Designing a minibinder against Csm2

The starting design was a 90-residue minibinder that laid two helices and their neighboring loops against a largely helical face of its target, the type III-A CRISPR-associated protein Csm2 from Sphaerotilaceae. All structures and binding effects described here were predicted by computer, and none was measured in a laboratory.

Target sequence: MATNPYSNQQRGPGGYQGGQRQGGFASRSDDRDDVATINLQSIVLGAKPAADLFSTQAERAAEEVSRASKEMNKSSQLRRFYDELVMWQEKVGTDDAKFTDCEPYIRMLKAKAAYAKGRKHVDANFRALFDHLIDQSTGAATLRQAKLFFEAFMAYYKIHRAQ

Starting binder sequence: EPEYDEKMTPDERMEFVEEVYEAFRRMSAEARQVFVEVMSMMPGVKLEAERVGGKLRLTITVTDPDDPDDTDRYILEFELDEEELDEEEQ

The predicted pose of the binder on its target:
Amino acid sequence: MATNPYSNQQRGPGGYQGGQRQGGFASRSDDRDDVATINLQSIVLGAKPAADLFSTQAERAAEEVSRASKEMNKSSQLRRFYDELVMWQEKVGTDDAKFTDCEPYIRMLKAKAAYAKGRKHVDANFRALFDHLIDQSTGAATLRQAKLFFEAFMAYYKIHRAQ
Amino acid sequence: EPEYDEKMTPDERMEFVEEVYEAFRRMSAEARQVFVEVMSMMPGVKLEAERVGGKLRLTITVTDPDDPDDTDRYILEFELDEEELDEEEQ
């Protein structure tokens, strides 16, 4: 089929018809997992991180992400994102020039998170948290903080999803 | 533990494709080359970029990893400016 979806955007049959994906969305039992509810406002990277960034805030985020259906956000799935972030943080170290060189690939992790959410490997809360950490990683120091936050988050997450 | 894994519905595929396209458009030529390679490593995802005249064409193929016959292709194009055209020739 050709091409642009151009020919499919006909308003004739009613834009409502074309705009409602009800069947696609509604057929899934899990609408709550498609909308992020996590509170990210207090999770702030920067020169003066809050004293509880890697403790109370990481634990609260872990609890909120753990509320998803048990099939989603399995520790193995979240660990893949953690491991990739660690790899980039280690390559960058404390060197902002290396951060600049690596930045496109670090930002690419956001597309991987969108894919994982689409495949239901992770939920909207995890994707929102991860995007929030990547968006605030603007240099070597904040990338390190993102990694440390994610590390603390994973430790608390094991407690909330204890097997 | 077994992974939970559902195939993307057509609407979810379109949402994913839109996110990929918007990210791709904003990247430098060098980042686009890496983005295509890395995203194509994901199961059921293939990205291909080619210059077609003054445009850059991104083809996104999304396949159910467990059913190769369940494949959608999306072809999206956008205009390049003169500086971008010179970079894309490298």

The middle of the interface was mostly hydrophobic. V34, F35, V38 and M39 of the binder's second helix covered a patch formed by target Y105, M108 and A111, while binder M8, F16, M42 and V45 gathered around target Y115. Acidic binder residues met the surrounding positive charges, with salt bridges that included E3 to target R80, E12 to target K120 and E19 to target R127. Each variant was built from the best design so far, the incumbent, and compared with it.

The first variant, M8→L/T9→I, ranked far lower than the starting design. In the loop before the first helix, binder M8 had rested against target Y115, G118 and R119, while T9 had no lasting contact. The variant could not be placed reliably on the target, so its contacts were unknown. A branched leucine may have fitted less well than the flexible methionine, or losing threonine may have disturbed the start of the helix.

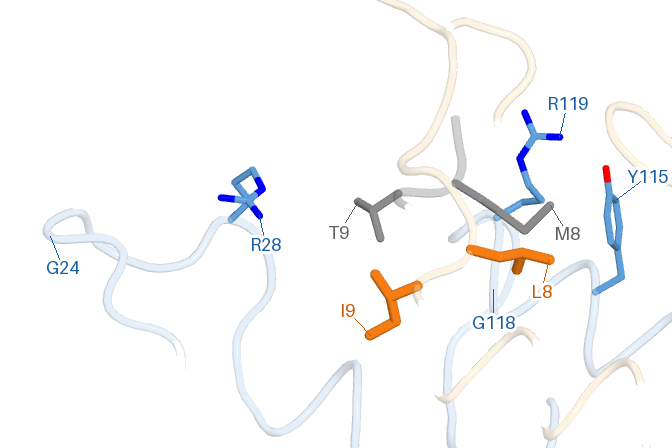
M8→L/T9→I near target Y115, G118 and R119, with old side chains gray, new ones orange and target residues blue. In every panel, a dashed line is a polar contact in that particular model; some don't hold up in repeat predictions, and the text doesn't count them.

M42→L/L76→F outperformed the starting design in silico by a wide margin and became the incumbent. Leucine at binder loop position 42 lay against target Y115, as methionine had. On the third strand, F76 grazed target Y6, whereas L76 had made no stable contact. The binder also shifted on the target. Leucine may have fitted the Y115 ring better, but these modest contact changes did not explain so large a gain, and neither swap was tested alone.

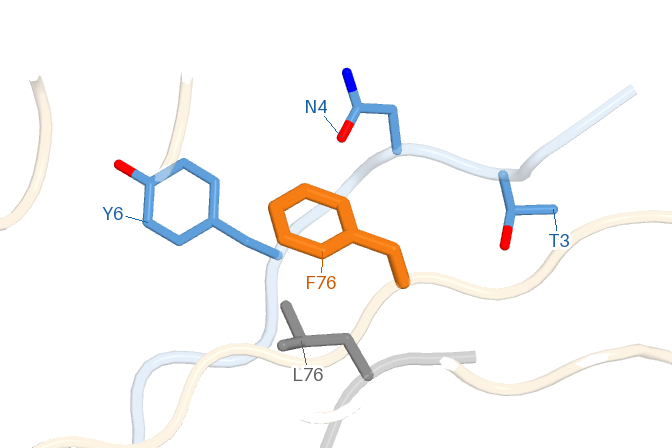
L76→F with target T3, N4 and Y6.

With E15→G/E79→N, the design ranked lower. In the incumbent, E15 on the binder's first helix formed salt bridges with target K117 and R127. Glycine lost both, while strand position 79 stayed out of contact. The binder moved and brought its I75 against target Q10. The lost charge pairing was a plausible cause of the decline, possibly compounded by glycine's tendency to destabilize helices.

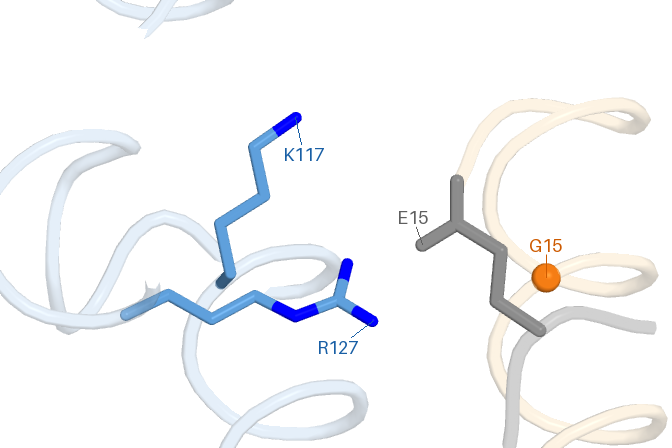
E15→G beside target K117 and R127.

E1→Q/E77→R left the ranking about unchanged, and the incumbent stayed. Glutamine at the binder's N-terminus gave up a salt bridge to target K74, and position 77 on the third strand engaged the target with neither side chain. The terminal bridge thus appeared dispensable, as exposed charge pairs on mobile chain ends often are.

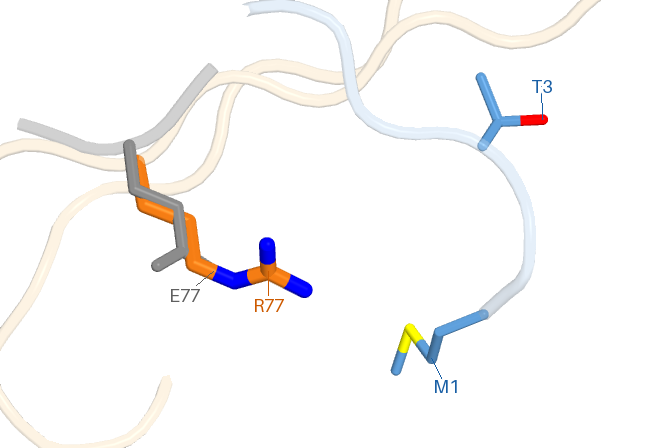
E77→R with target M1 and T3.

The variant E15→D/D70→S ranked about level with the incumbent and was not adopted. The shorter aspartate kept the salt bridge to target R127 but lost the one to K117. Binder loop position 70 remained off the interface. As the complex readjusted, binder K7 gained a backbone hydrogen bond to target K120, and binder E3 lost its hydrogen bond to target Q77. An acid that still reached R127 seemed to preserve most of what position 15 supplied.

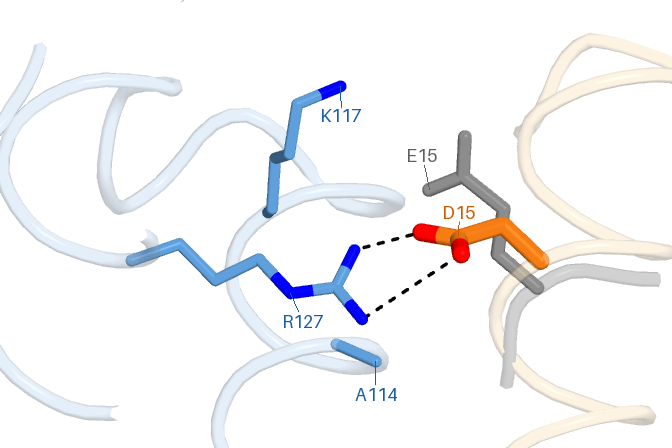
E15→D near target A114, K117 and R127.

E15→L/E77→R underperformed in silico. Leucine made neither salt bridge to target K117 and R127, and binder R77 again found no partner. The decline came even though the repositioned binder set F35 against target A111 and relieved a like-charge approach between its E19 and target D131. Since E77→R had been tolerated earlier and leucine suits helices, the result pointed toward the missing charge at position 15.

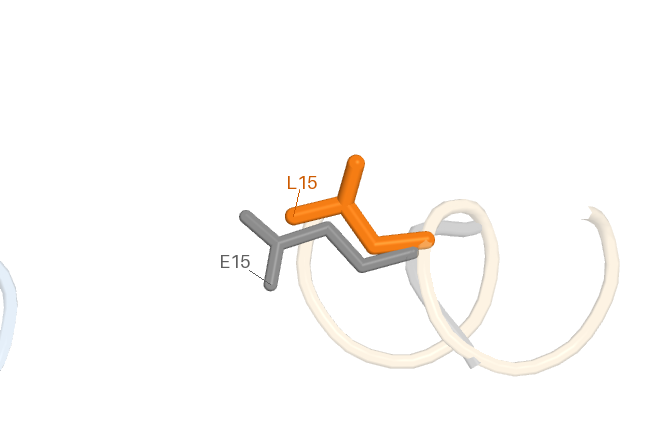
E15→L, with the old binder overlaid on the new pose and no target residue near enough to draw.

Swapping E12→D/I75→V produced a design that ranked higher, and both changes were carried forward. Aspartate on the first helix retained glutamate's contact with target G118 and its salt bridge to K120, and added a bridge to K117, although it also approached the like-charged target D34. With the binder's position altered, strand residue V75 brushed target R11 and G12, where isoleucine had brushed Y6 and S7. The shorter acid may have sat better between the lysines, but its effect could not be separated from that of the valine.

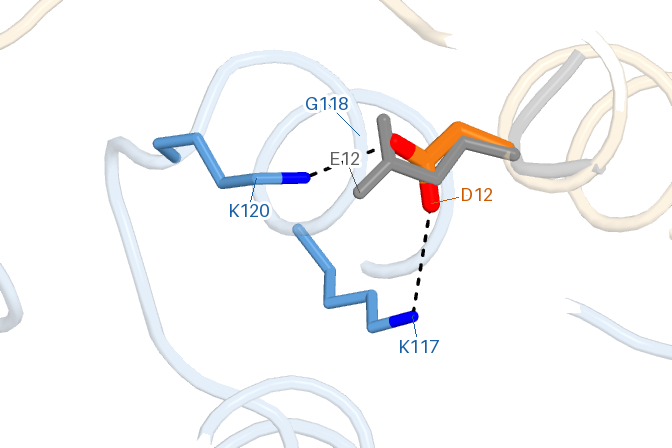
E12→D near target K117, G118 and K120, with the old binder overlaid on the new pose.

E19→D/E77→F ranked far lower than this new incumbent. E19, on the binder's first helix, had lain across target A111 and A114 while pairing with R127. Aspartate kept the salt bridge and the A111 contact and no longer crowded target D131, but it lost A114. Binder position 77 still made no lasting contact. Glutamate's extra methylene may have mattered for packing, though the contacts hardly explained the size of the drop, and the phenylalanine could have contributed.

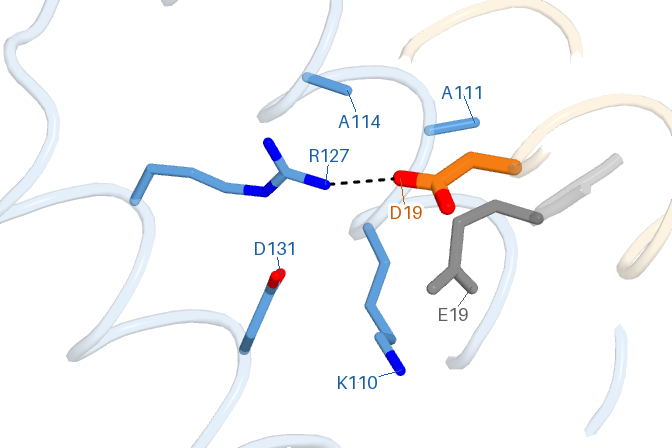
E19→D among target K110, A111, A114, R127 and D131.

The pair E15→Y/P43→Y underperformed heavily in silico. Binder Y15 leaned on target A114 and R127 and hydrogen-bonded to the arginine, but glutamate's salt bridges were gone. In the loop, binder Y43 kept proline's backbone hydrogen bond to target Y115 without its packing against that residue. The binder also moved, breaking the bridge from its E19 to target R127. The new aromatic contacts apparently could not make up for losses at both the charged patch and Y115.

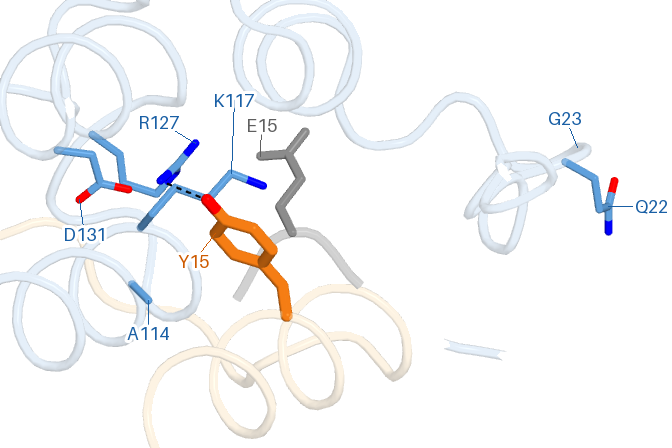
E15→Y with target A114, K117, R127 and D131.

A lower ranking followed M14→Q/E15→Q. On the first helix, Q14 lost methionine's faint contact with target Y16, and Q15 offered a hydrogen bond to target R127 in place of the salt bridges. Binder Y4 also slipped away from target M72. Glutamine has nearly the shape of glutamate without its charge, so this again suggested that charge mattered, although the neighboring swap clouded the comparison.

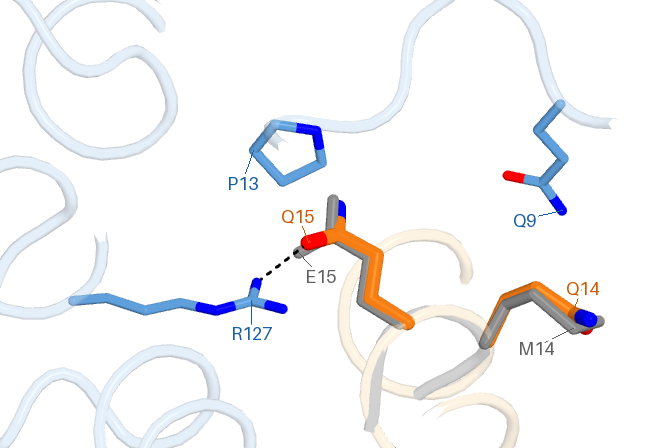
M14→Q/E15→Q with target Q9, P13 and R127, the old binder overlaid on the new pose.

K7→R/E15→R ranked lower than the incumbent. Loop residue 7 remained peripheral, skimming target K120 as well as G118. At binder position 15, arginine put a positive charge beside target K117, turning an attraction into a likely repulsion. The binder's N-terminal loop also changed its hold: E6 took over from D5 in pairing with target R119, but lost a backbone hydrogen bond to that residue and its contact with target K120.

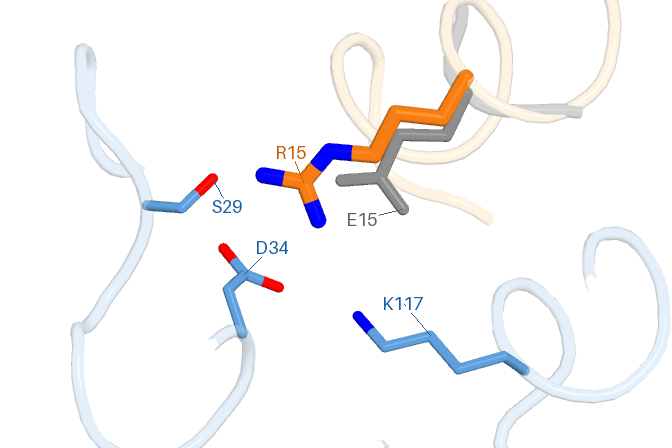
E15→R near target S29, D34 and K117, with the old binder overlaid on the new pose.

K55→Y/V75→Y made no appreciable difference to the ranking and was not kept. Binder position 55, on the second strand, had no stable target contact before or after. Tyrosine at 75 lost valine's glancing contacts with target R11 and G12, which suggested that those had contributed little.

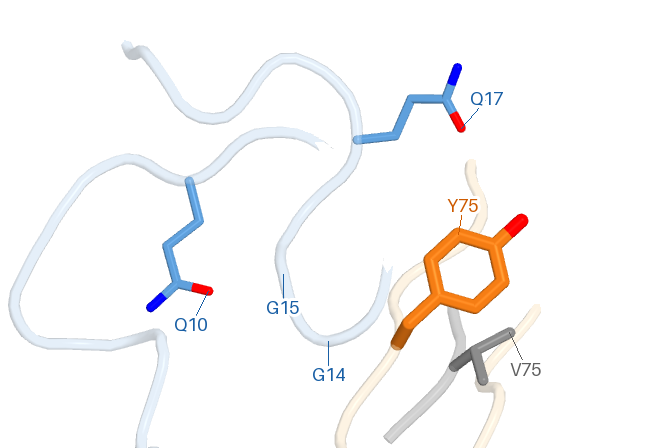
V75→Y with target Q10, G14, G15 and Q17.

The variant E6→K/A23→L outperformed the incumbent in silico and replaced it. A23 on the binder's first helix had made no lasting contact, whereas leucine reached target R107, K110 and A111. Arginine and lysine have long hydrocarbon stems, so even a basic patch can accommodate a hydrophobic side chain. In the loop, binder K6 still lay against target K120 and kept part of the backbone hydrogen bonding to R119.

The binder settled differently, bringing M27 and V34 onto target M108. In exchange, binder Y4 left target M72, binder E19 left target A111, and binder D12 lost its bridge to target K117. The added hydrophobic packing was a reasonable explanation for the gain, although the leucine was never tested without the lysine.

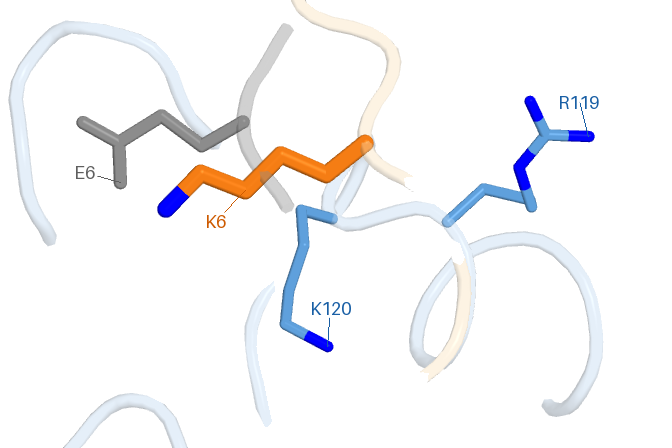
E6→K beside target R119 and K120.

After D5→Y/K7→P, the ranking was essentially the same, so the incumbent was retained. Both binder loop positions kept only marginal contacts, position 5 with target R119 and H121 and position 7 with target G118. A shift brought binder P10 against target R21 without evident benefit. These edge positions seemed to tolerate very different side chains.

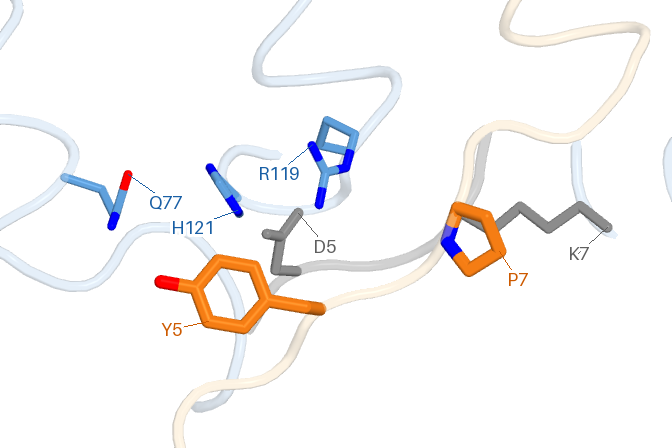
D5→Y/K7→P near target Q77, R119 and H121, with the old binder overlaid on the new pose.

E15→L/M27→W ranked far lower. Leucine gave up the packing against target K117 and the salt bridges to K117 and R127, and merely grazed the arginine. In the loop between the binder's helices, the bulky tryptophan met target P104 and R107 instead of M108. Binder L23 lost target K110 and binder V34 lost target M108, although contacts formed elsewhere, including the bridge from binder D12 to target K117. The drop exceeded that of the earlier E15→L variant, so disrupted hydrophobic packing may have added to the cost of removing the acid.

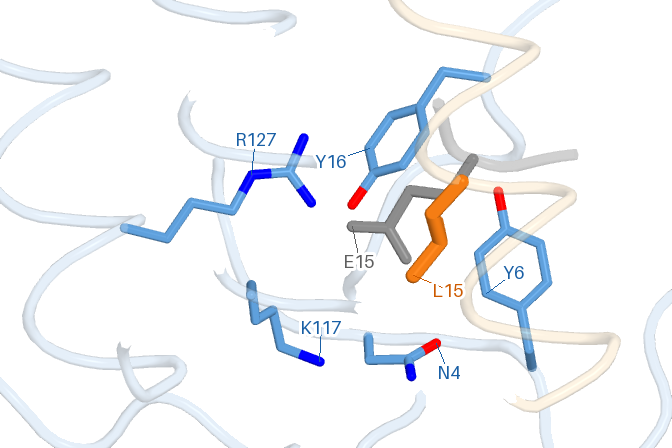
E15→L with target Y16, K117 and R127.

The best design overall carried E6→K/E12→D/A23→L/M42→L/I75→V/L76→F. It ranked far higher than the starting design, and its interface was predicted with confidence.

Final binder sequence: EPEYDKKMTPDDRMEFVEEVYELFRRMSAEARQVFVEVMSMLPGVKLEAERVGGKLRLTITVTDPDDPDDTDRYVFEFELDEEELDEEEQ

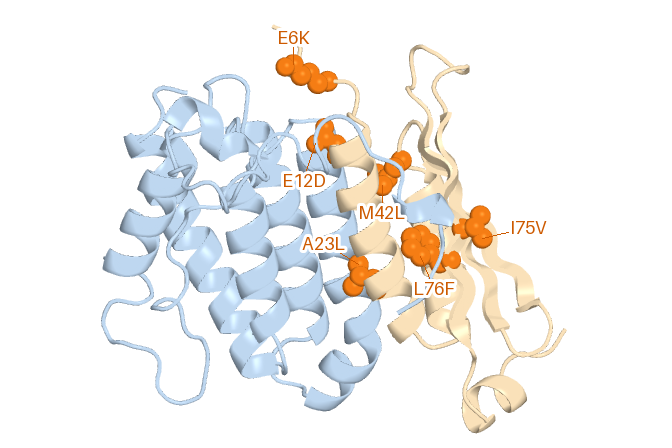
The whole final complex, with the target pale blue, the binder pale orange and side chains that differ from the start as orange spheres.

Against this face of Csm2, the predictions favored a row of acids on the binder's first helix: D12 facing target K120, E15 facing target K117 and R127, and E19 facing target K110 and R127. The evidence was fullest at position 15, where aspartate was tolerated and every variant with a neutral or positive residue ranked lower, though each carried a second swap. More tentatively, the shorter acid was preferred at 12 and the longer at 19.

The predictions also favored hydrophobic cover beside those charges. Binder M8, F16, L42, P43 and V45 enclosed target Y115, while binder L23, M27, A31, V34, F35 and M39 covered the target surface from P104 to A111. At the rim, binder E3 paired with target Q77 and R80, and binder K6 made a backbone hydrogen bond to target R119. Many of these positions were never varied, so their roles rested on modelled contacts alone.

The changes to avoid, by these predictions, were removing or reversing the charge at binder position 15 and, less certainly, shortening E19, altering M8 and T9 together, or putting large aromatics at 27 or 43. The best predicted binder combined acids that reached the target's lysines and R127 with medium-sized nonpolar side chains at 8, 23, 27 and 42.